Target, a putative restriction endonuclease domain-containing protein: MSAIQEARESTAVLQVAAILAVEIVSPSSVADDYLHKLAGYEAKGILEYWLVDPQALGAARYIGSPKRPLVSIYYLVDGEYSPPLRCREQEAVESRVFPQLRVTAQEILEGKSL

Starting design, an 86-residue minibinder: SEEDREVYKYPFRFENGNLVKRPKLTKREKKLSPSKSISFSYFFFLDGSLVEDTREYDEKTNIVTETSYDQDGNVLSRRTYREDDQ

Computed backbone of the complex, before any changes:
Amino acid sequence: MSAIQEARESTAVLQVAAILAVEIVSPSSVADDYLHKLAGYEAKGILEYWLVDPQALGAARYIGSPKRPLVSIYYLVDGEYSPPLRCREQEAVESRVFPQLRVTAQEILEGKSL
Amino acid sequence: SEEDREVYKYPFRFENGNLVKRPKLTKREKKLSPSKSISFSYFFFLDGSLVEDTREYDEKTNIVTETSYDQDGNVLSRRTYREDDQ
Repeated sequence: MSAIQEARESTAVLQVAAILAVEIVSPSSVADDYLHKLAGYEAKGILEYWLVDPQALGAARYIGSPKRPLVSIYYLVDGEYSPPLRCREQEAVESRVFPQLRVTAQEILEGKSL
Repeated sequence: SEEDREVYKYPFRFENGNLVKRPKLTKREKKLSPSKSISFSYFFFLDGSLVEDTREYDEKTNIVTETSYDQDGNVLSRRTYREDDQ
């Protein structure tokens, strides 16, 4: 209720109230997703940030070599994002804010590759 | 073409207090015009609500349209502006 009310007033306020943000990486957004949004969500205190990268567009320093599709999960620890958990294929995407979630990286990635 | 555009709005949702995966999305990229792209962001809140934020970019005009939807598909906000490209 309160999050929806705040969203009707301002999108920026809504983003500050979120506990999980998920970005689906695309060619037009990749630099922003891995750099500016990561820093911005960290500063706003969003507890988890997921980068869903079905085309493996991230730079190698973020996703490794050879480049392969992945889900990267950043957890907020003492006000800063830790190094991400990188999940591929049958590896579980484990959420601390939604601990009952049972999903693999492949299931998330295939849901976005239409 | 406007008539063939399908957007899968809710890739994740809550069921019985759990976040669950939705069915696969309709392939959108085949139906967008060559100059347009779209990206998706999802925000999840402690009260169990979800907001989908979409960003459409038209490279011919440099116009961006950002739309936020609630989990029922209602528009919460929409903004249109020209992207600076230096």

The site centres on the target strand Ile19 to Ile24, with which the binder's third strand pairs through backbone hydrogen bonds from Phe40, Tyr42 and Phe44. Binder Phe14, Leu19 and Phe44 gather around target Phe98, while binder Lys21 reaches target Val103 and Glu107. All structures and changes in binding described here are computational predictions, not experimental observations. Mutations are always in the binder, and target residues are labelled as such.

Trial 1 makes Arg79Phe in the sixth strand, where the arginine grazes target Thr11. Predicted affinity is essentially unchanged, and the starting design is retained. The new ring rests against target Ala7, a contact that appears to add little.

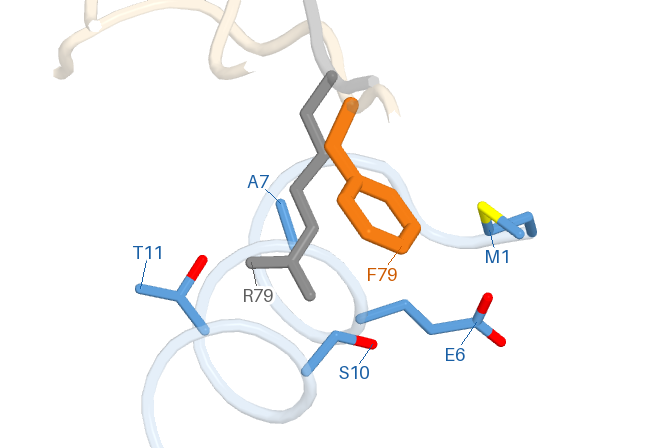
Arg79Phe near target Ala7 and Thr11, with the old side chain gray, the new one orange and target residues blue. Throughout, dashed lines are the polar contacts of just the one model drawn; the discussion ignores those that don't recur across predictions.

Trial 2 combines Phe14Asp+Lys27Leu+Phe43Ile. Phe14, in the first strand, contacts target Phe98; loop residue Lys27 has no stable partner; and Phe43 lies against target Gln15, Ala18, Ala21 and Tyr41. Predicted affinity falls. Asp14 loses target Phe98, Ile43 keeps only target Ala21 and Tyr41, and Leu27 skims target Ile24. Lost aromatic packing probably outweighs the contacts gained as the binder shifts, although no single mutation can be blamed.

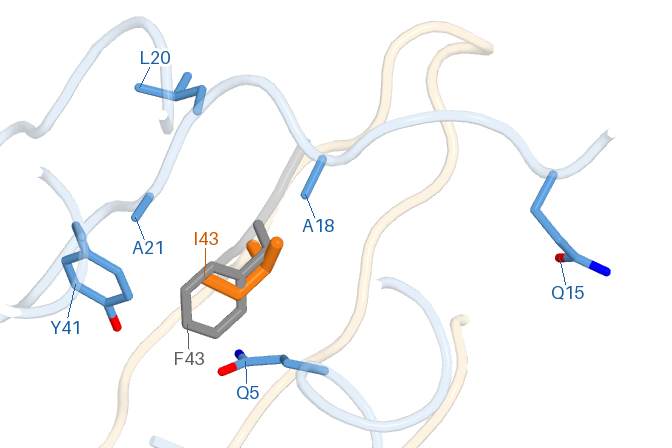
Phe43Ile with target Gln15, Ala18, Ala21 and Tyr41.

Trial 3 introduces Tyr10Leu at a loop position with no lasting target contact. Predicted affinity rises, making this the best design so far. Leu10 itself only brushes target Val22, but the binder settles differently: Tyr8 hydrogen-bonds to the backbone of target Ile108 and meets target Gly111, and Pro11 lies against target Ile108. The benefit seems indirect, with the smaller side chain letting its neighbours approach the target's C-terminal helix. Leu10 is carried forward.

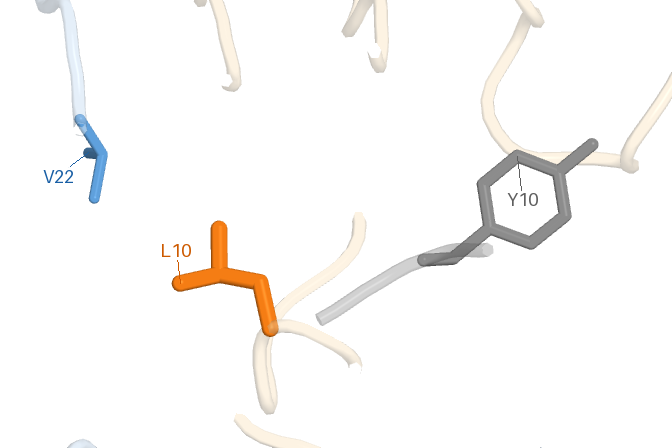
Tyr10Leu beside target Val22, with the old binder superimposed on the new pose.

Trial 4 tests Leu32Lys, replacing a loop leucine that does not engage the target. Predicted affinity holds level, so the Tyr10Leu design stands. Tyr42 gains contact with target Val22, but the lysine finds no partner, which may explain why its charge is tolerated.

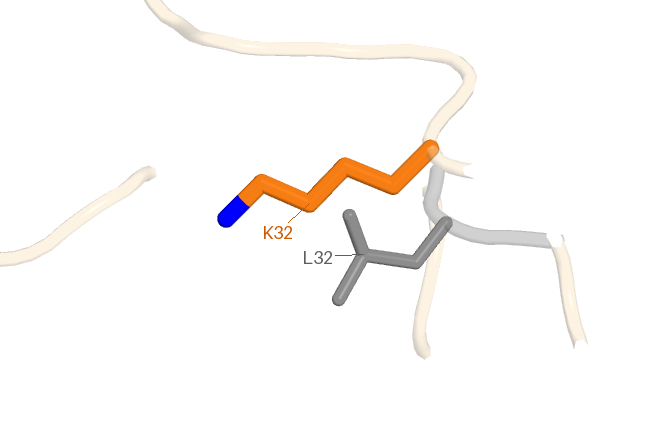
Leu32Lys, with no target residue near enough to draw.

Trial 5 applies Lys27Arg+Tyr42Thr+Leu46Glu. Lys27 is free of the target, the Tyr42 ring covers target Ile24, and loop residue Leu46 sits against target Ile19. The result is a fall in predicted affinity. Arg27 remains free, Thr42 keeps the backbone bond to target Val22 but loses the packing, and Glu46 hardly reaches target Ile19. The binder moves, separating Leu19 from target Phe98 and breaking the salt bridge between Lys21 and target Glu107. Small or charged side chains plausibly cover these isoleucines poorly, though their effects are not separated.

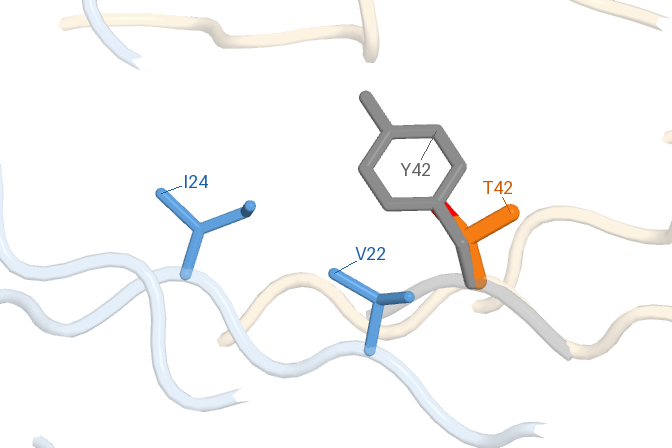
Tyr42Thr with target Val22 and Ile24.

Trial 6 makes Glu2Arg+Phe44Arg+Leu46Ile. Glu2 has no regular partner, Leu46 touches target Ile19, and Phe44 bonds to the backbone of target Ile19 and Leu20 while its ring sits among target Leu20, Val22 and Phe98. Predicted affinity falls sharply. The binder can no longer be placed reliably, so its contacts are unknown. A charge in the hydrophobic site of Phe44 is the likeliest cause, but the other mutations may contribute.

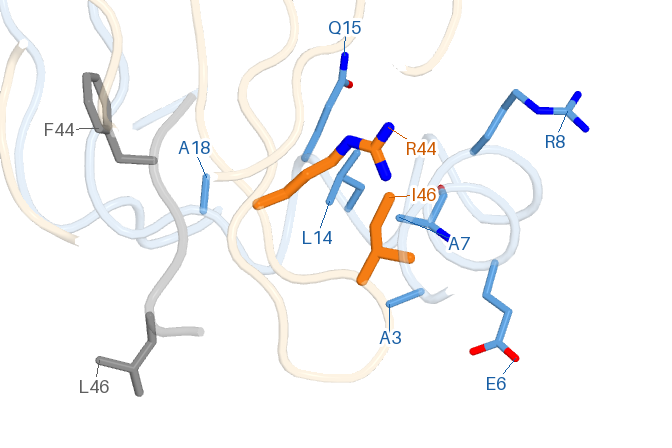
Phe44Arg and Leu46Ile, with the variant overlaid on the earlier design's pose and target Ala7, Leu14, Gln15 and Ala18 among the residues drawn.

Trial 7 examines Thr26Val, at a loop residue without a persistent target contact. There is no appreciable change in predicted affinity, and the mutation is not kept. Valine is similar in shape and equally unengaged, suggesting that the hydroxyl matters little.

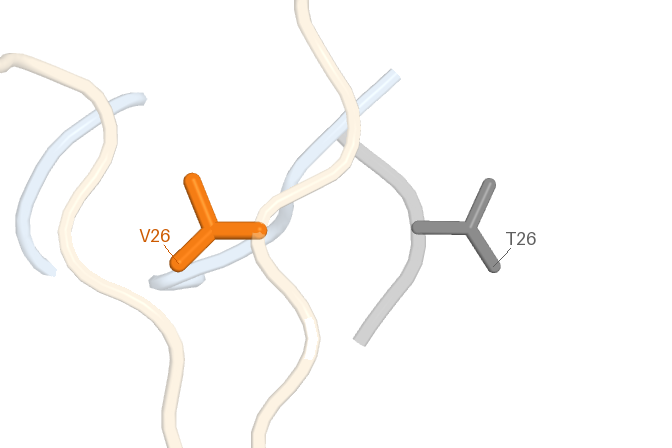
Thr26Val, with the old binder overlaid on the new pose and no target residue in range.

Trial 8 combines Ser37Arg+Leu46Ile+Asp53Glu. Ser37, in the third strand, lightly touches target Ser28, Leu46 contacts target Ile19, and Asp53, in the fourth strand, has no target partner. Predicted affinity falls. The replacements make much the same contacts, but the binder shifts, and Tyr8 trades target Ile24, Ile108 and Gly111 for target Pro54. That displacement may account for the loss; which mutation causes it is unclear.

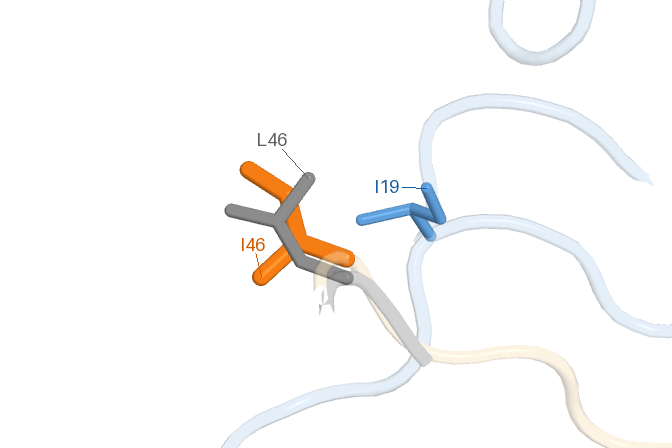
Leu46Ile next to target Ile19.

Trial 9 makes Phe44Leu alone, removing the ring that lies among target Leu20, Val22 and Phe98. Predicted affinity stays about the same, and Phe44 is retained. Leucine preserves the backbone bonds and the contacts with target Leu20 and Phe98, while Tyr42 picks up target Val22. A hydrophobic side chain apparently suffices here without being aromatic.

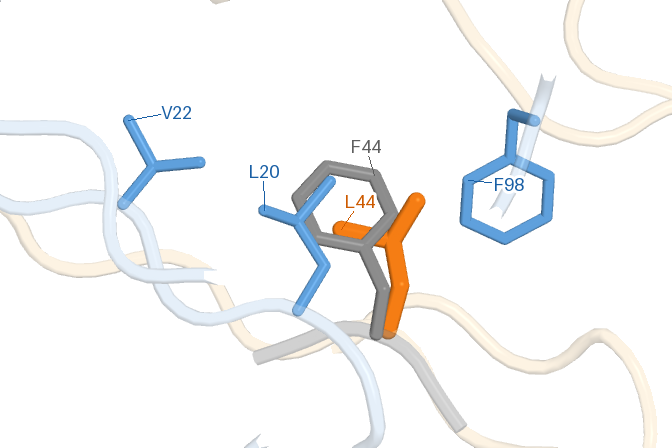
Phe44Leu among target Leu20, Val22 and Phe98.

Trial 10 tests Phe40Tyr+Tyr42Phe+Ser77Glu. Both rings lie against target Ile24, whereas Ser77, in the sixth strand, makes no consistent contact. The set leaves predicted affinity level and is not adopted. Despite a shift in pose, both new rings still meet target Ile24, Phe42 also reaches target Val22, and Glu77 stays unpaired. Neither ring position seems to depend on a hydroxyl.

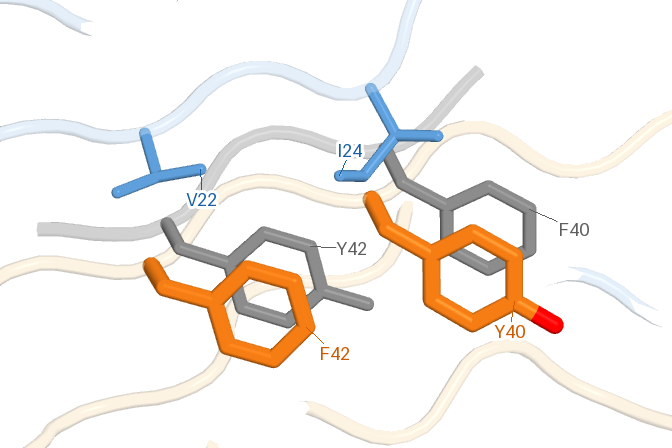
Tyr42Phe and Phe40Tyr with target Val22 and Ile24.

Trial 11 introduces Phe44Glu, again at the position facing target Leu20, Val22 and Phe98. A large fall in predicted affinity follows. Glutamate keeps the backbone bonds and touches target Ile19 and Phe98, but the packing against target Leu20 and Val22 is gone. As the binder moves, Pro11, Leu19 and Lys21 lose their interactions with target Ile108, Phe98 and Glu107, respectively. Since leucine is tolerated and the arginine variant also fares badly, the cost probably comes from placing charge in a nonpolar patch.

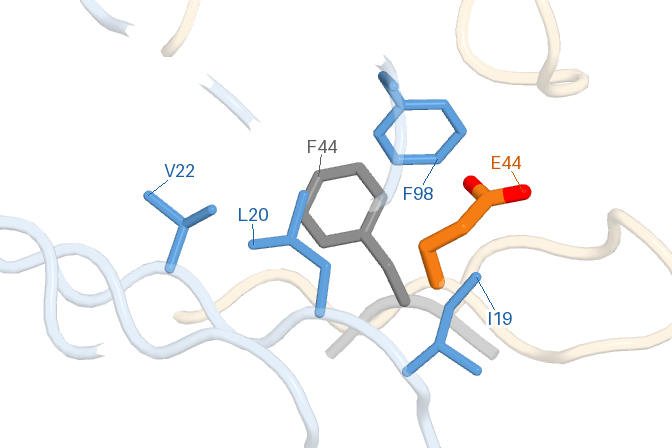
Phe44Glu with target Ile19, Leu20, Val22 and Phe98.

Trial 12 makes Phe40Trp, where phenylalanine meets target Ile24 through both backbone and side chain. Predicted affinity scarcely moves, leaving the best design so far in place. Tryptophan reproduces both interactions, so its extra bulk seems to be accommodated but unused.

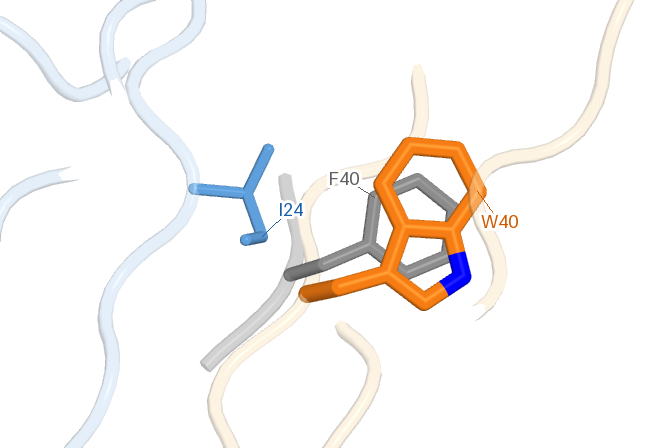
Phe40Trp beside target Ile24.

Trial 13 replaces the same ring over target Ile24 with a flexible chain, Phe40Met. Predicted affinity is again comparable, and Phe40 stays. Methionine maintains both interactions in a shifted pose, where Ser39 hydrogen-bonds to target Ser28 and Lys21 touches target Val103. Aromaticity appears dispensable here too.

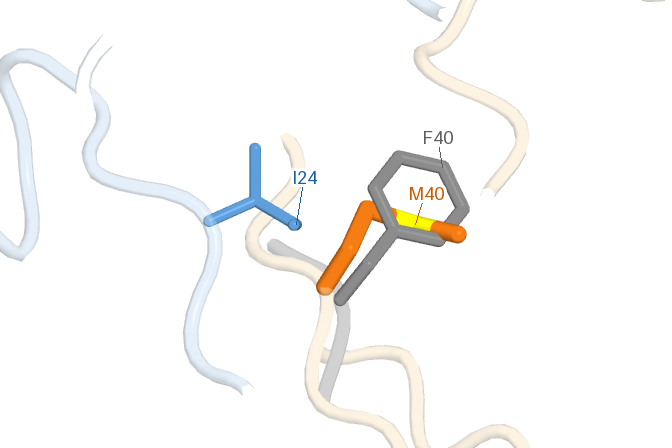
Phe40Met beside target Ile24.

Trial 14 tests Leu25Ile at a loop leucine that leans on target Gly111 and Lys112. No clear difference in predicted affinity results, and leucine is retained. Isoleucine gives up those contacts while Tyr42 gains target Val22, so the lost packing is probably minor or offset.

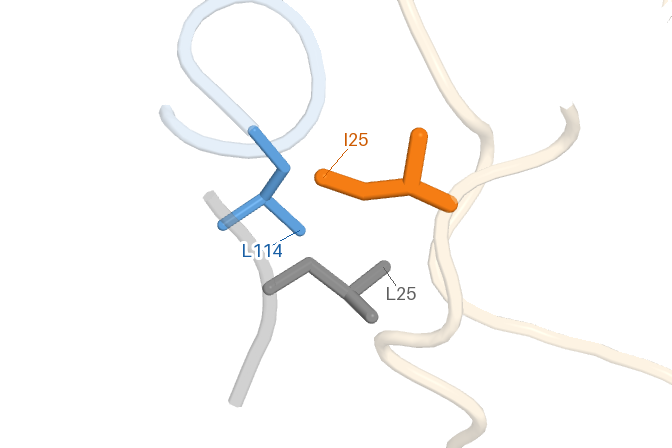
Leu25Ile near target Leu114, with the old binder superimposed on the new pose.

Trial 15 applies Asp53Val to a fourth-strand residue lacking a target partner. Predicted affinity is steady, and the mutation is set aside. Phe43 gains contact with target Gln15, but valine itself engages nothing, consistent with a position outside the main interface.

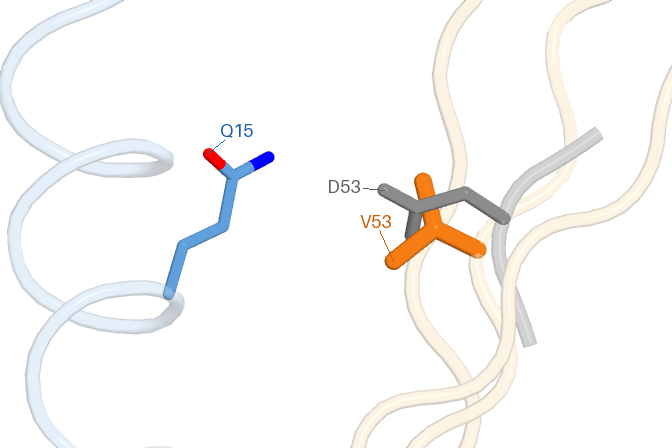
Asp53Val with target Gln15.

Trial 16 makes Phe40Pro, at the residue that both pairs with and covers target Ile24. Predicted affinity neither rises nor falls appreciably, so Phe40 remains. Proline keeps the packing and the backbone bond, presumably through its carbonyl, since it has no amide hydrogen. With tyrosine, tryptophan and methionine also accepted, the position seems to need only strand pairing and some nonpolar surface.

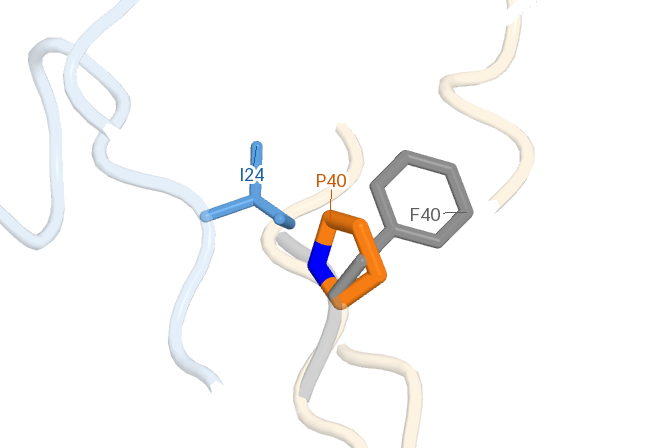
Phe40Pro beside target Ile24.

Trial 17 combines Glu2Tyr+Leu25Met+Leu76Tyr. Leu25 contacts target Gly111 and Lys112, while Glu2 near the N-terminus and Leu76 in the sixth strand have no stable partners. Predicted affinity falls. The pose changes, and none of the new side chains holds a target contact. Leu25Ile sheds the same contacts without penalty, so the contacts do not explain this result.

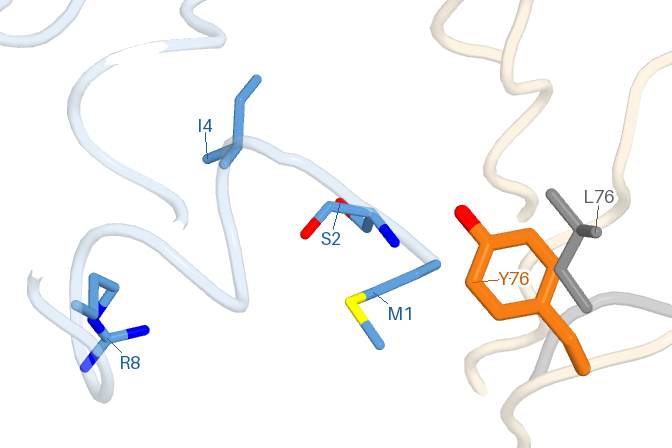
Leu76Tyr with target Met1, Ser2, Ile4 and Arg8.

Trial 18 applies Tyr8Phe+Lys9Ser+Lys24Asn, all in loops. Tyr8 touches target Ile24 and Gly111 and hydrogen-bonds to the backbone of target Ile108, Lys9 lies along target Leu114, and Lys24 grazes target Glu110. Predicted affinity rises, and these mutations join Tyr10Leu in the best design so far. In an adjusted pose, Phe8 nestles among target Ile24, Val52, Ile108, Gly111 and Lys112, Ser9 forms a backbone hydrogen bond with target Gly111, and Asn24 is free. Losing the hydroxyl may let the ring sit deeper in a nonpolar pocket, although no mutation in this set is tested alone.

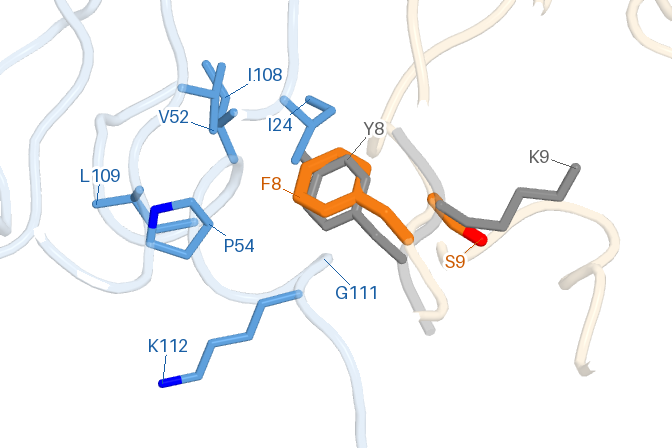
Tyr8Phe and Lys9Ser with target Ile24, Val52, Ile108, Gly111 and Lys112.

Trial 19 adds Arg5Ile+Leu25Arg+Phe45Leu to that design. Loop residue Arg5 brushes target Ser113, Leu25 now has no lasting contact, and Phe45, in the third strand, covers target Ala3, Ala17 and Ala18. Predicted affinity is little changed, and the set is not kept. Ile5 and Arg25 are unengaged, and Leu45 retains target Ala17 and Ala18, which may be enough. Phe8 loses target Val52 and Leu76 loses target Ile4, without evident net cost.

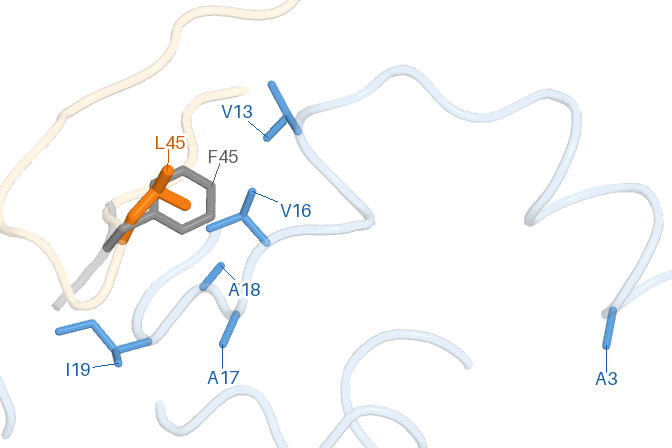
Phe45Leu with target Ala3, Ala17 and Ala18.

The best design overall carries Tyr8Phe+Lys9Ser+Tyr10Leu+Lys24Asn. Its predicted affinity is far above that of the start, and its interface is modelled with confidence.

Final sequence: SEEDREVFSLPFRFENGNLVKRPNLTKREKKLSPSKSISFSYFFFLDGSLVEDTREYDEKTNIVTETSYDQDGNVLSRRTYREDDQ

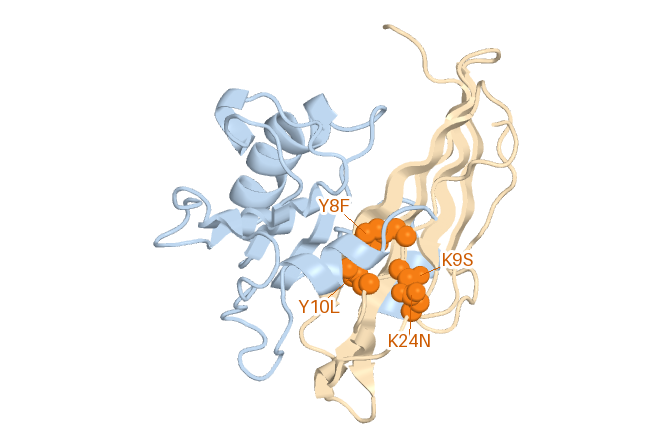
The whole final complex, with the target pale blue, the binder pale orange and side chains that differ from the start as orange spheres.

The predictions favor a binder that pairs residues 40 to 44 with the target strand Ile19 to Ile24 and covers it with hydrophobic side chains. Position 44 is the clearest case: phenylalanine or leucine suits target Leu20 and Phe98. Position 40 accepts shapes from proline to tryptophan, position 42 takes tyrosine or phenylalanine, and position 45 takes phenylalanine or leucine. Phe14, Phe43 and Leu46 are best retained, although that evidence comes only from combined mutations. Leu19 against target Phe98 and the salt bridge from Lys21 to target Glu107 flank this core.

The predicted gains both involve the N-terminal loop. The favored arrangement has leucine at position 10, phenylalanine at position 8 among target Ile24, Val52 and Ile108, and backbone hydrogen bonds from Val7 and Ser9 to target Ser113 and Gly111.

Charge at position 44 is the main thing to avoid, followed by combinations that strip nonpolar cover from target Ile19, Ile24 and Phe98 or pull residue 8 from its site. Single mutations at peripheral positions 25, 26, 32, 53 and 79 bring little predicted benefit.